# Substitutions in a nanobody against a Flavobacterium plasmid stabilization protein

Target, a plasmid stabilization protein from Flavobacterium sp., or possibly one domain of it: MEIIFMNSYLRALKKIKNADLILDLNKAIENVENAVTFSEILNVKKLSGFSNCYRIKVNNYRIGLVLDNNVITFVQFEHRKDIYKKFP

Starting nanobody: QVQLQESGGGLVQAGGSLRLSCAASGTTSGIRGYGWYRQAPGKERELVAGIFPYDITYYADSVKSRFTISRDNAKNTVYLQMNSLKPEDTAVYYCAAYYSLSSSPSYWGQGTQVTVSS

The two are predicted to dock like this:
Amino acid sequence: MEIIFMNSYLRALKKIKNADLILDLNKAIENVENAVTFSEILNVKKLSGFSNCYRIKVNNYRIGLVLDNNVITFVQFEHRKDIYKKFP
Amino acid sequence: QVQLQESGGGLVQAGGSLRLSCAASGTTSGIRGYGWYRQAPGKERELVAGIFPYDITYYADSVKSRFTISRDNAKNTVYLQMNSLKPEDTAVYYCAAYYSLSSSPSYWGQGTQVTVSS
Repeated sequence: MEIIFMNSYLRALKKIKNADLILDLNKAIENVENAVTFSEILNVKKLSGFSNCYRIKVNNYRIGLVLDNNVITFVQFEHRKDIYKKFP
Repeated sequence: QVQLQESGGGLVQAGGSLRLSCAASGTTSGIRGYGWYRQAPGKERELVAGIFPYDITYYADSVKSRFTISRDNAKNTVYLQMNSLKPEDTAVYYCAAYYSLSSSPSYWGQGTQVTVSS
């Protein structure tokens, strides 16, 4: 599937201090990249109250996603306790 | 199979610079990313820099702003530019390659010694 990274997502990645987290993130990105359809993406959940917002679980962190016209935009990356303060 | 060969290590004065190179050969099509690890005597091997798909990079706090990872896909080569070197940067530096859907390196180089004297 086609992937876009927002600056908010990229800025969050630069703050990662845990090597294992960046490796698990790389695996999660590859799973999205290789998916033919959205239903093939692992650890994804739709956000209640929003038509096109989703999240992916990566350890104690969450990736905030927007799906539009078969394009997945990575919007935010944050700890599970804080992700819904910043996304959507 | 993949072979990784490091070069560019050596002895350098504190404050100096080195550029490490890692040449990948063999069946490189499955490689999704590269990492530079280091291991000082008596310590565990640690990831100091990584470069992944979409040019996503990682740096350990101890080397942030001093080290820069880059790659040249035409040469299948990964570089580590090390500036403002400190004695605590003394270690054996290993190139590592990550295969698809792996959270740990699939291939390792043999390592190159970096020694920073005060």

The site was mostly helical. It combined hydrophobic target residues (L13, A19, I22, L23, I29) with polar N26 and acidic E30 and E33, and took in F5 on a strand and K17 on a loop. The nanobody met it with all three CDR loops and part of its framework. Numbering is sequential along each chain rather than by an antibody scheme.

Nothing was measured in a laboratory: every structure and outcome was a computational prediction. Each trial altered the incumbent, the best design so far, and was compared with it.

## Trial 1: F52L+S103G

F52L+S103G underperformed the starting design in silico by a wide margin. The nanobody's F52, in CDR2, had rested against target L23 and N26, while S103 in CDR3 only grazed L23 and D24. The variant had no reliable pose. Losing the aromatic ring may have mattered, but so may the flexibility of glycine.

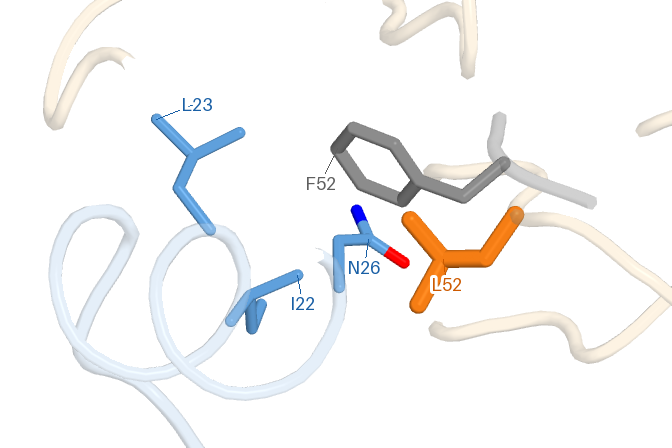
F52L near target I22, L23 and N26, with the old side chain gray, the new one orange and target residues blue. Dashes in these pictures mark polar contacts in a single prediction; some don't hold up in repeat predictions, and the text doesn't count them.

## Trial 2: S100Y

S100Y also underperformed heavily in silico. The serine, in CDR3, had made only marginal contact with target E30, and with tyrosine no dependable complex emerged. So slight an original contact did not explain the loss.

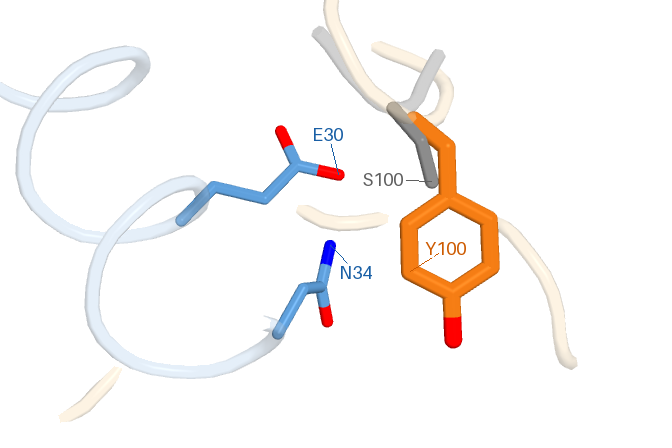
S100Y beside target E30 and N34.

## Trial 3: Y54N

With Y54N, the design fell far below the incumbent in silico. Y54 in CDR2 had lain against target F5, I29 and E33 and hydrogen-bonded to E33. Asparagine can form hydrogen bonds but lacks the ring's reach and nonpolar surface, which probably explains why the pose became uncertain.

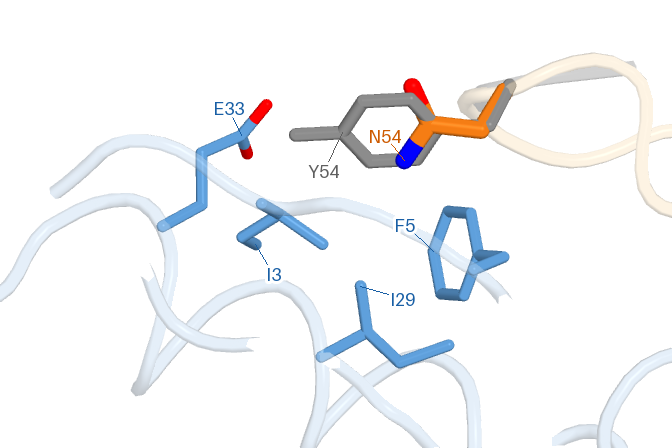
Y54N, overlaid on the earlier pose, with target I3, F5, I29 and E33.

## Trial 4: F52A+I56V

The pair F52A+I56V greatly underperformed in silico. Both substitutions trimmed hydrophobic CDR2 side chains, one that had met target L23 and N26 and another that had met L13. No convincing pose remained. Lost packing was a likely cause, though it could not be apportioned between them.

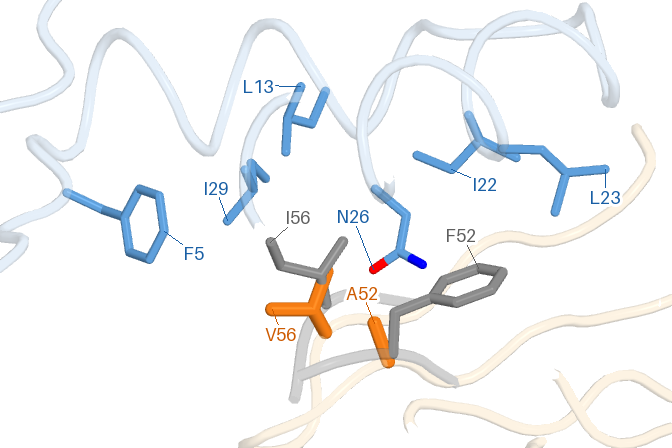
F52A+I56V, overlaid on the earlier pose, with target L13, I22, L23 and N26.

## Trial 5: I56P

On its own, I56P underperformed severely in silico. The isoleucine's contact with target L13 gave way to an unresolved interface. Proline has less reach, restricts the backbone and lacks an amide hydrogen, so it may have disturbed both the packing and the shape of CDR2.

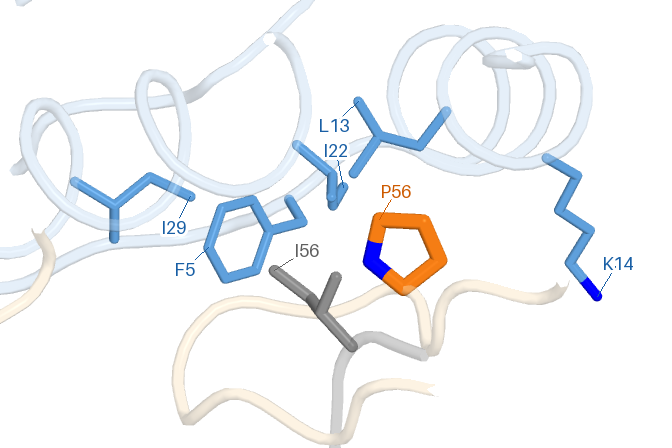
I56P, overlaid on the earlier pose, with target F5, L13 and I22.

## Trial 6: F52K

F52K left the design underperforming by a large margin in silico, and it could not be placed with confidence. Here position 52 changed alone. A flexible, charged lysine was presumably a poor replacement for a flat ring against target L23 and N26, neither of which offers a countercharge.

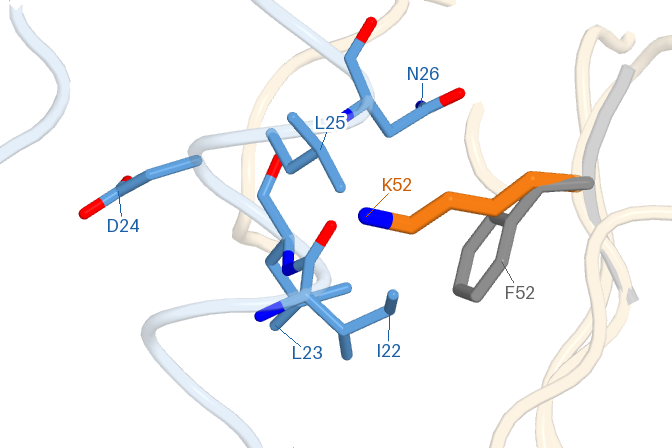
F52K, overlaid on the earlier pose, with target I22, L23 and N26.

## Trial 7: R32K+Y98H

Together, R32K+Y98H sharply underperformed in silico. R32 in CDR1 had formed salt bridges with target E30 and E33, and Y98 in CDR3 had leaned on L23. Lysine keeps the charge but not arginine's broad hydrogen-bonding group, while histidine is smaller and more polar than tyrosine. Either could have left the pose in doubt.

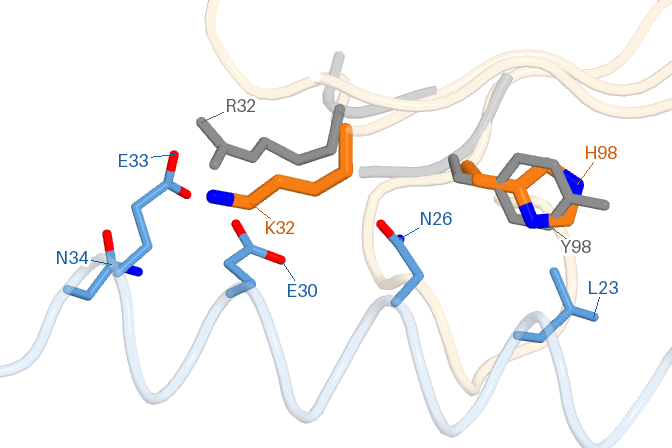
R32K+Y98H, overlaid on the earlier pose, with target L23, E30 and E33.

## Trial 8: Y98W+S100D

Y98W+S100D roughly matched the incumbent in silico and was not kept. W98 preserved the contact with target L23, suggesting room for another large aromatic. D100 found no stable partner, and the nanobody's L101 stopped packing against E30. The acid may have been tolerated because it stayed clear of the target.

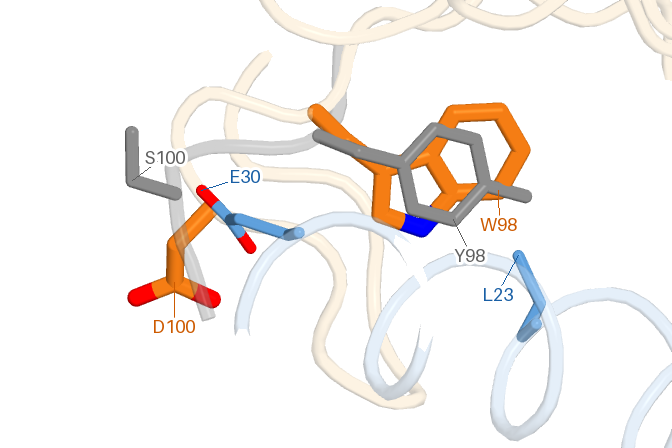
Y98W+S100D with target L23 and E30.

## Trial 9: S100P

In silico, S100P performed about on a par with the incumbent, which stayed. Proline brushed target E30 just as serine had, so the serine hydroxyl apparently contributed little in this design.

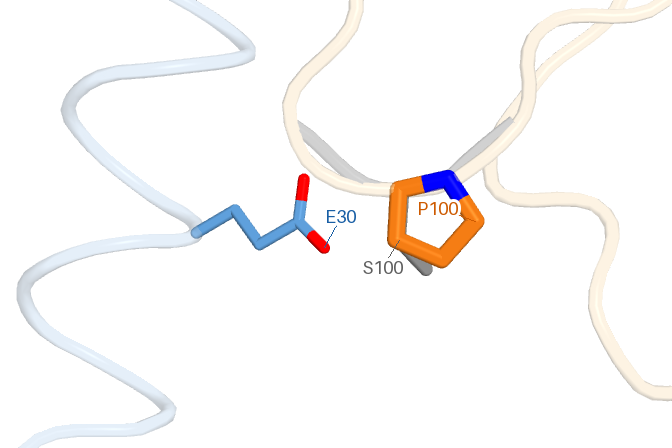
S100P beside target E30.

## Trial 10: Y98R+S103D

Y98R+S103D underperformed badly in silico, yielding no trustworthy pose. It replaced the ring against target L23 with a charged side chain and put an acid where serine had skimmed L23 and D24. Poorer packing and repulsion from D24 were both plausible causes.

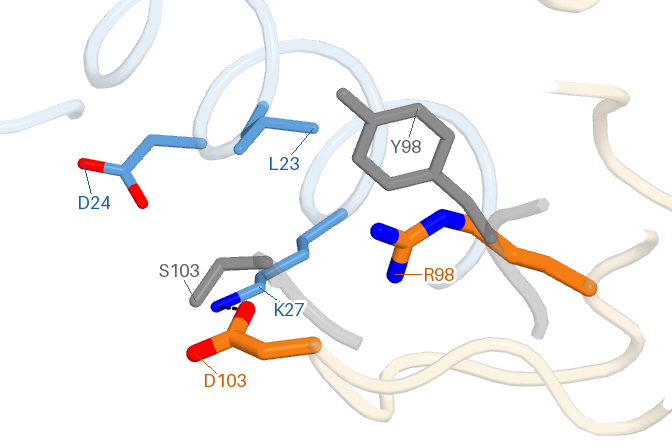
Y98R+S103D with target L23, D24 and K27.

## Trial 11: G33T+P53S

G33T+P53S outperformed the starting design in silico and became the incumbent. G33 in CDR1 had had no lasting contact, and P53 in CDR2 had scarcely reached target N26. Now T33 hydrogen-bonded to N26 and E30, while S53 bonded to N26 through its backbone and also to E30.

Elsewhere, the nanobody's Y54 gained contact with target I3, I56 reached F5, and S100 bonded to N34, although R32 lost its packing and salt bridge with E30. Small hydroxyl side chains seemed to suit this polar stretch of helix, but neither substitution was tested alone.

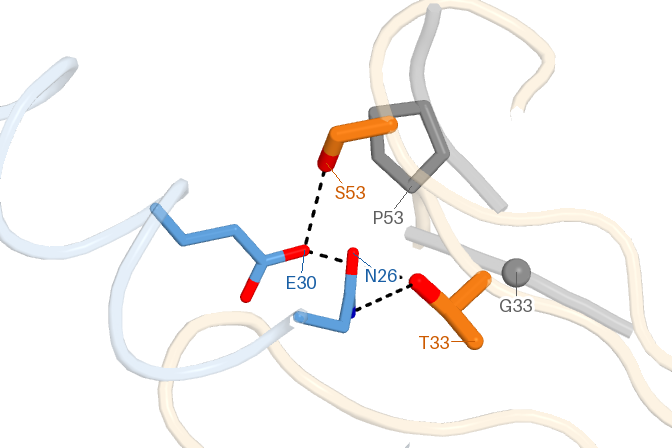
G33T+P53S with target N26 and E30.

## Trial 12: Y58K

Against the new incumbent, Y58K underperformed markedly in silico. Y58 in CDR2 had covered target A19 and I22, and lysine gave no well-defined complex. That small hydrophobic patch probably needed a broad surface more than a slender chain ending in a charge.

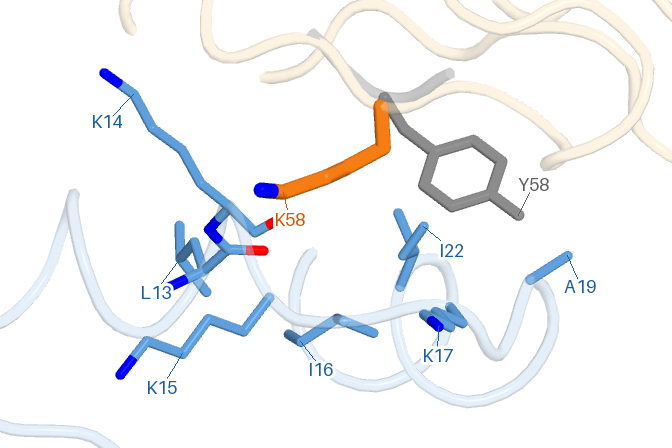
Y58K with target I16, K17, A19 and I22.

## Trial 13: Y58W

Y58W outperformed the incumbent in silico and replaced it. Tryptophan kept the contacts with target A19 and I22 and added a hydrogen bond to the backbone of I16. The indole ring offers both a wide nonpolar face and an NH donor, which likely suited a hydrophobic patch bordered by a loop.

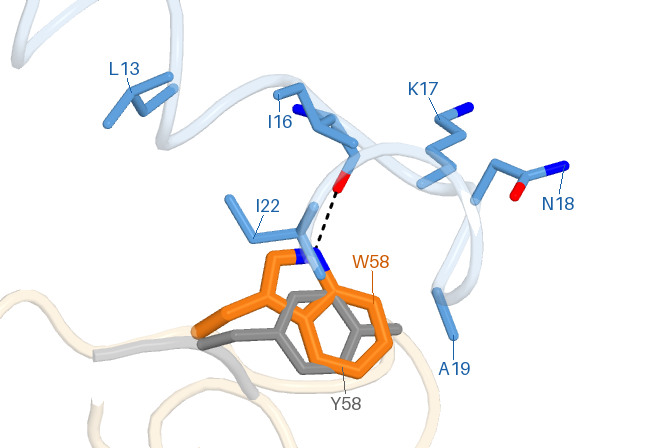
Y58W with target I16, A19 and I22.

## Trial 14: W58M+S103L

The combination W58M+S103L underperformed drastically in silico, and its pose was unreliable. Methionine could not reproduce the tryptophan's bond to target I16 or its flat face over A19 and I22. Leucine, meanwhile, removed the hydroxyl of S103, which by then hydrogen-bonded to D24. Either loss could have contributed.

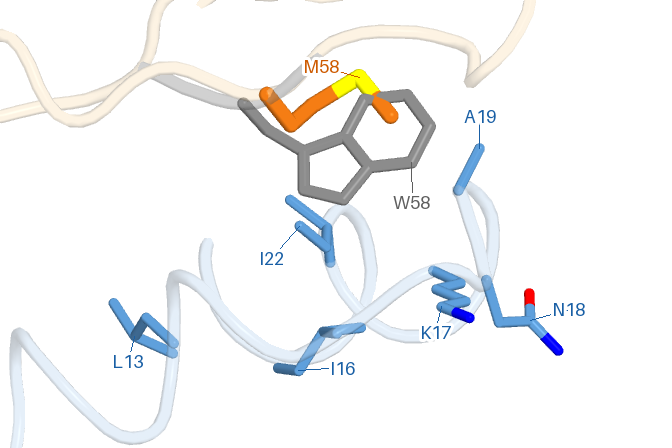
W58M with target I16, A19 and I22.

## Trial 15: F52E+L101R

In silico, F52E+L101R underperformed steeply. F52 had been nestled against target I22, L23 and N26, while L101 in CDR3 lay against E30 and N31 and bonded to E30 through its backbone. With both charged, no credible pose formed. The result fitted the earlier cost of charge at 52, but left the effect of R101 unknown.

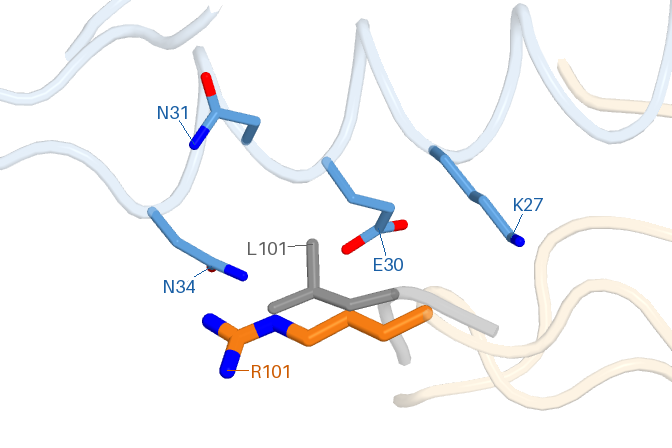
L101R with target K27, E30, N31 and N34.

## Trial 16: S100Y

Tried again, S100Y outperformed the incumbent in silico and was carried forward. Serine had only brushed target E30 and N34. Tyrosine packed against E30, E33 and N34 and hydrogen-bonded to E33 and to the backbones of E30 and N34. The nanobody's L101 also reached N34, and S103 exchanged its bond to D24 for packing against L23 and K27.

The same substitution had done very poorly in trial 2, before G33T, P53S and Y58W were present. Those changes may have settled the nanobody into a position where the ring could fit.

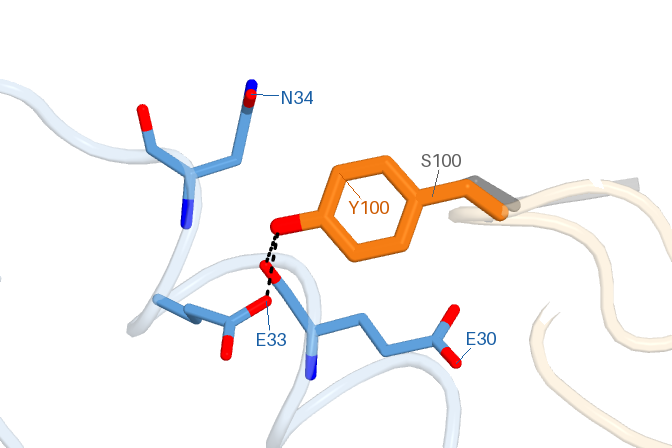
S100Y with target E30, E33 and N34.

## Trial 17: Y100R

Y100R underperformed the incumbent in silico. Arginine still lay against target E30 and formed a salt bridge with E33, but it lost the backbone hydrogen bonds and the packing on E33 and N34. A complementary charge apparently could not make up for the tyrosine's wider fit.

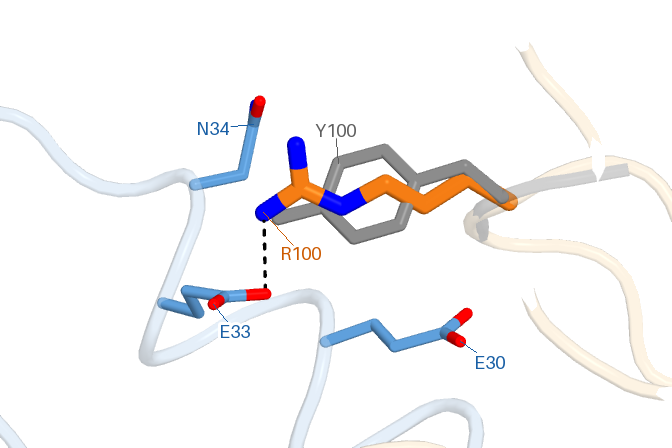
Y100R with target E30, E33 and N34.

## Trial 18: I56V+Y100D

I56V+Y100D underperformed by a long way in silico. I56 had packed against target F5, L10 and L13, whereas valine hardly reached L13. D100 gave up the tyrosine's contacts and, unlike in trial 8, sat close to the like charge of E30.

The nanobody's S53, Y54 and L101 also lost interactions with E30, E33 and N34, respectively, while R32 gained contacts with E33 and N34 and T33 bonded to E30. Thinner packing and repulsion probably both contributed, though they were not separated.

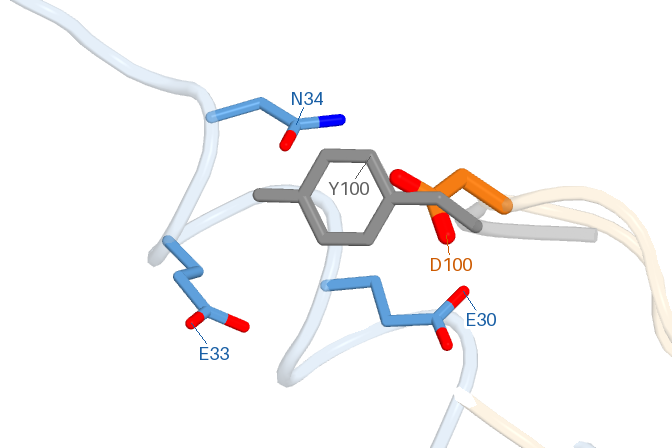
Y100D with target E30, E33 and N34.

## The resulting design

The best design, from trial 16, carried G33T+P53S+Y58W+S100Y. It far outperformed the start in silico and had a confidently predicted interface.

Final nanobody: QVQLQESGGGLVQAGGSLRLSCAASGTTSGIRTYGWYRQAPGKERELVAGIFSYDITWYADSVKSRFTISRDNAKNTVYLQMNSLKPEDTAVYYCAAYYYLSSSPSYWGQGTQVTVSS

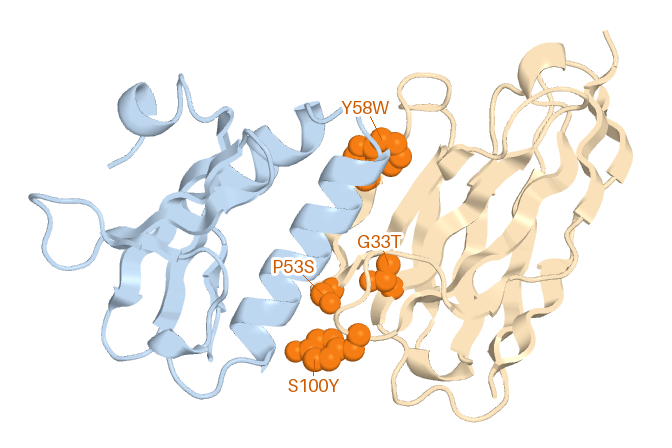
The final complex, with the target pale blue, the nanobody pale orange and side chains that differ from the start as orange spheres.

## What this target wants from a binder

The predictions favored large nonpolar surfaces in CDR2: the nanobody's F52 over target I22, L23 and N26, Y54 over I3, F5, I29 and E33, and I56 over F5, L10 and L13. At 58 they favored tryptophan, which covered A19 and I22 while bonding to the I16 backbone. Tyrosine at 98 covered L23, and tryptophan appeared acceptable there.

Along the target's polar stretch from N26 to N34, they favored hydrogen bonding from T33 and S53, introduced as a pair, and from Y100, which helped only once the earlier substitutions were present. The modelled interface also retained R32 paired with target E33, L101 against E30 and N34, and S103 against L23 and K27. From the framework, L47 met A19 and L23, D61 paired with K17, and K64 bonded to the K14 backbone.

The predictions most clearly disfavored lysine at 52 or 58, asparagine at 54 and proline at 56, and they preferred tyrosine to arginine at 100. Paired substitutions also suggested avoiding smaller side chains on the hydrophobic patches and acids close to target D24 or E30.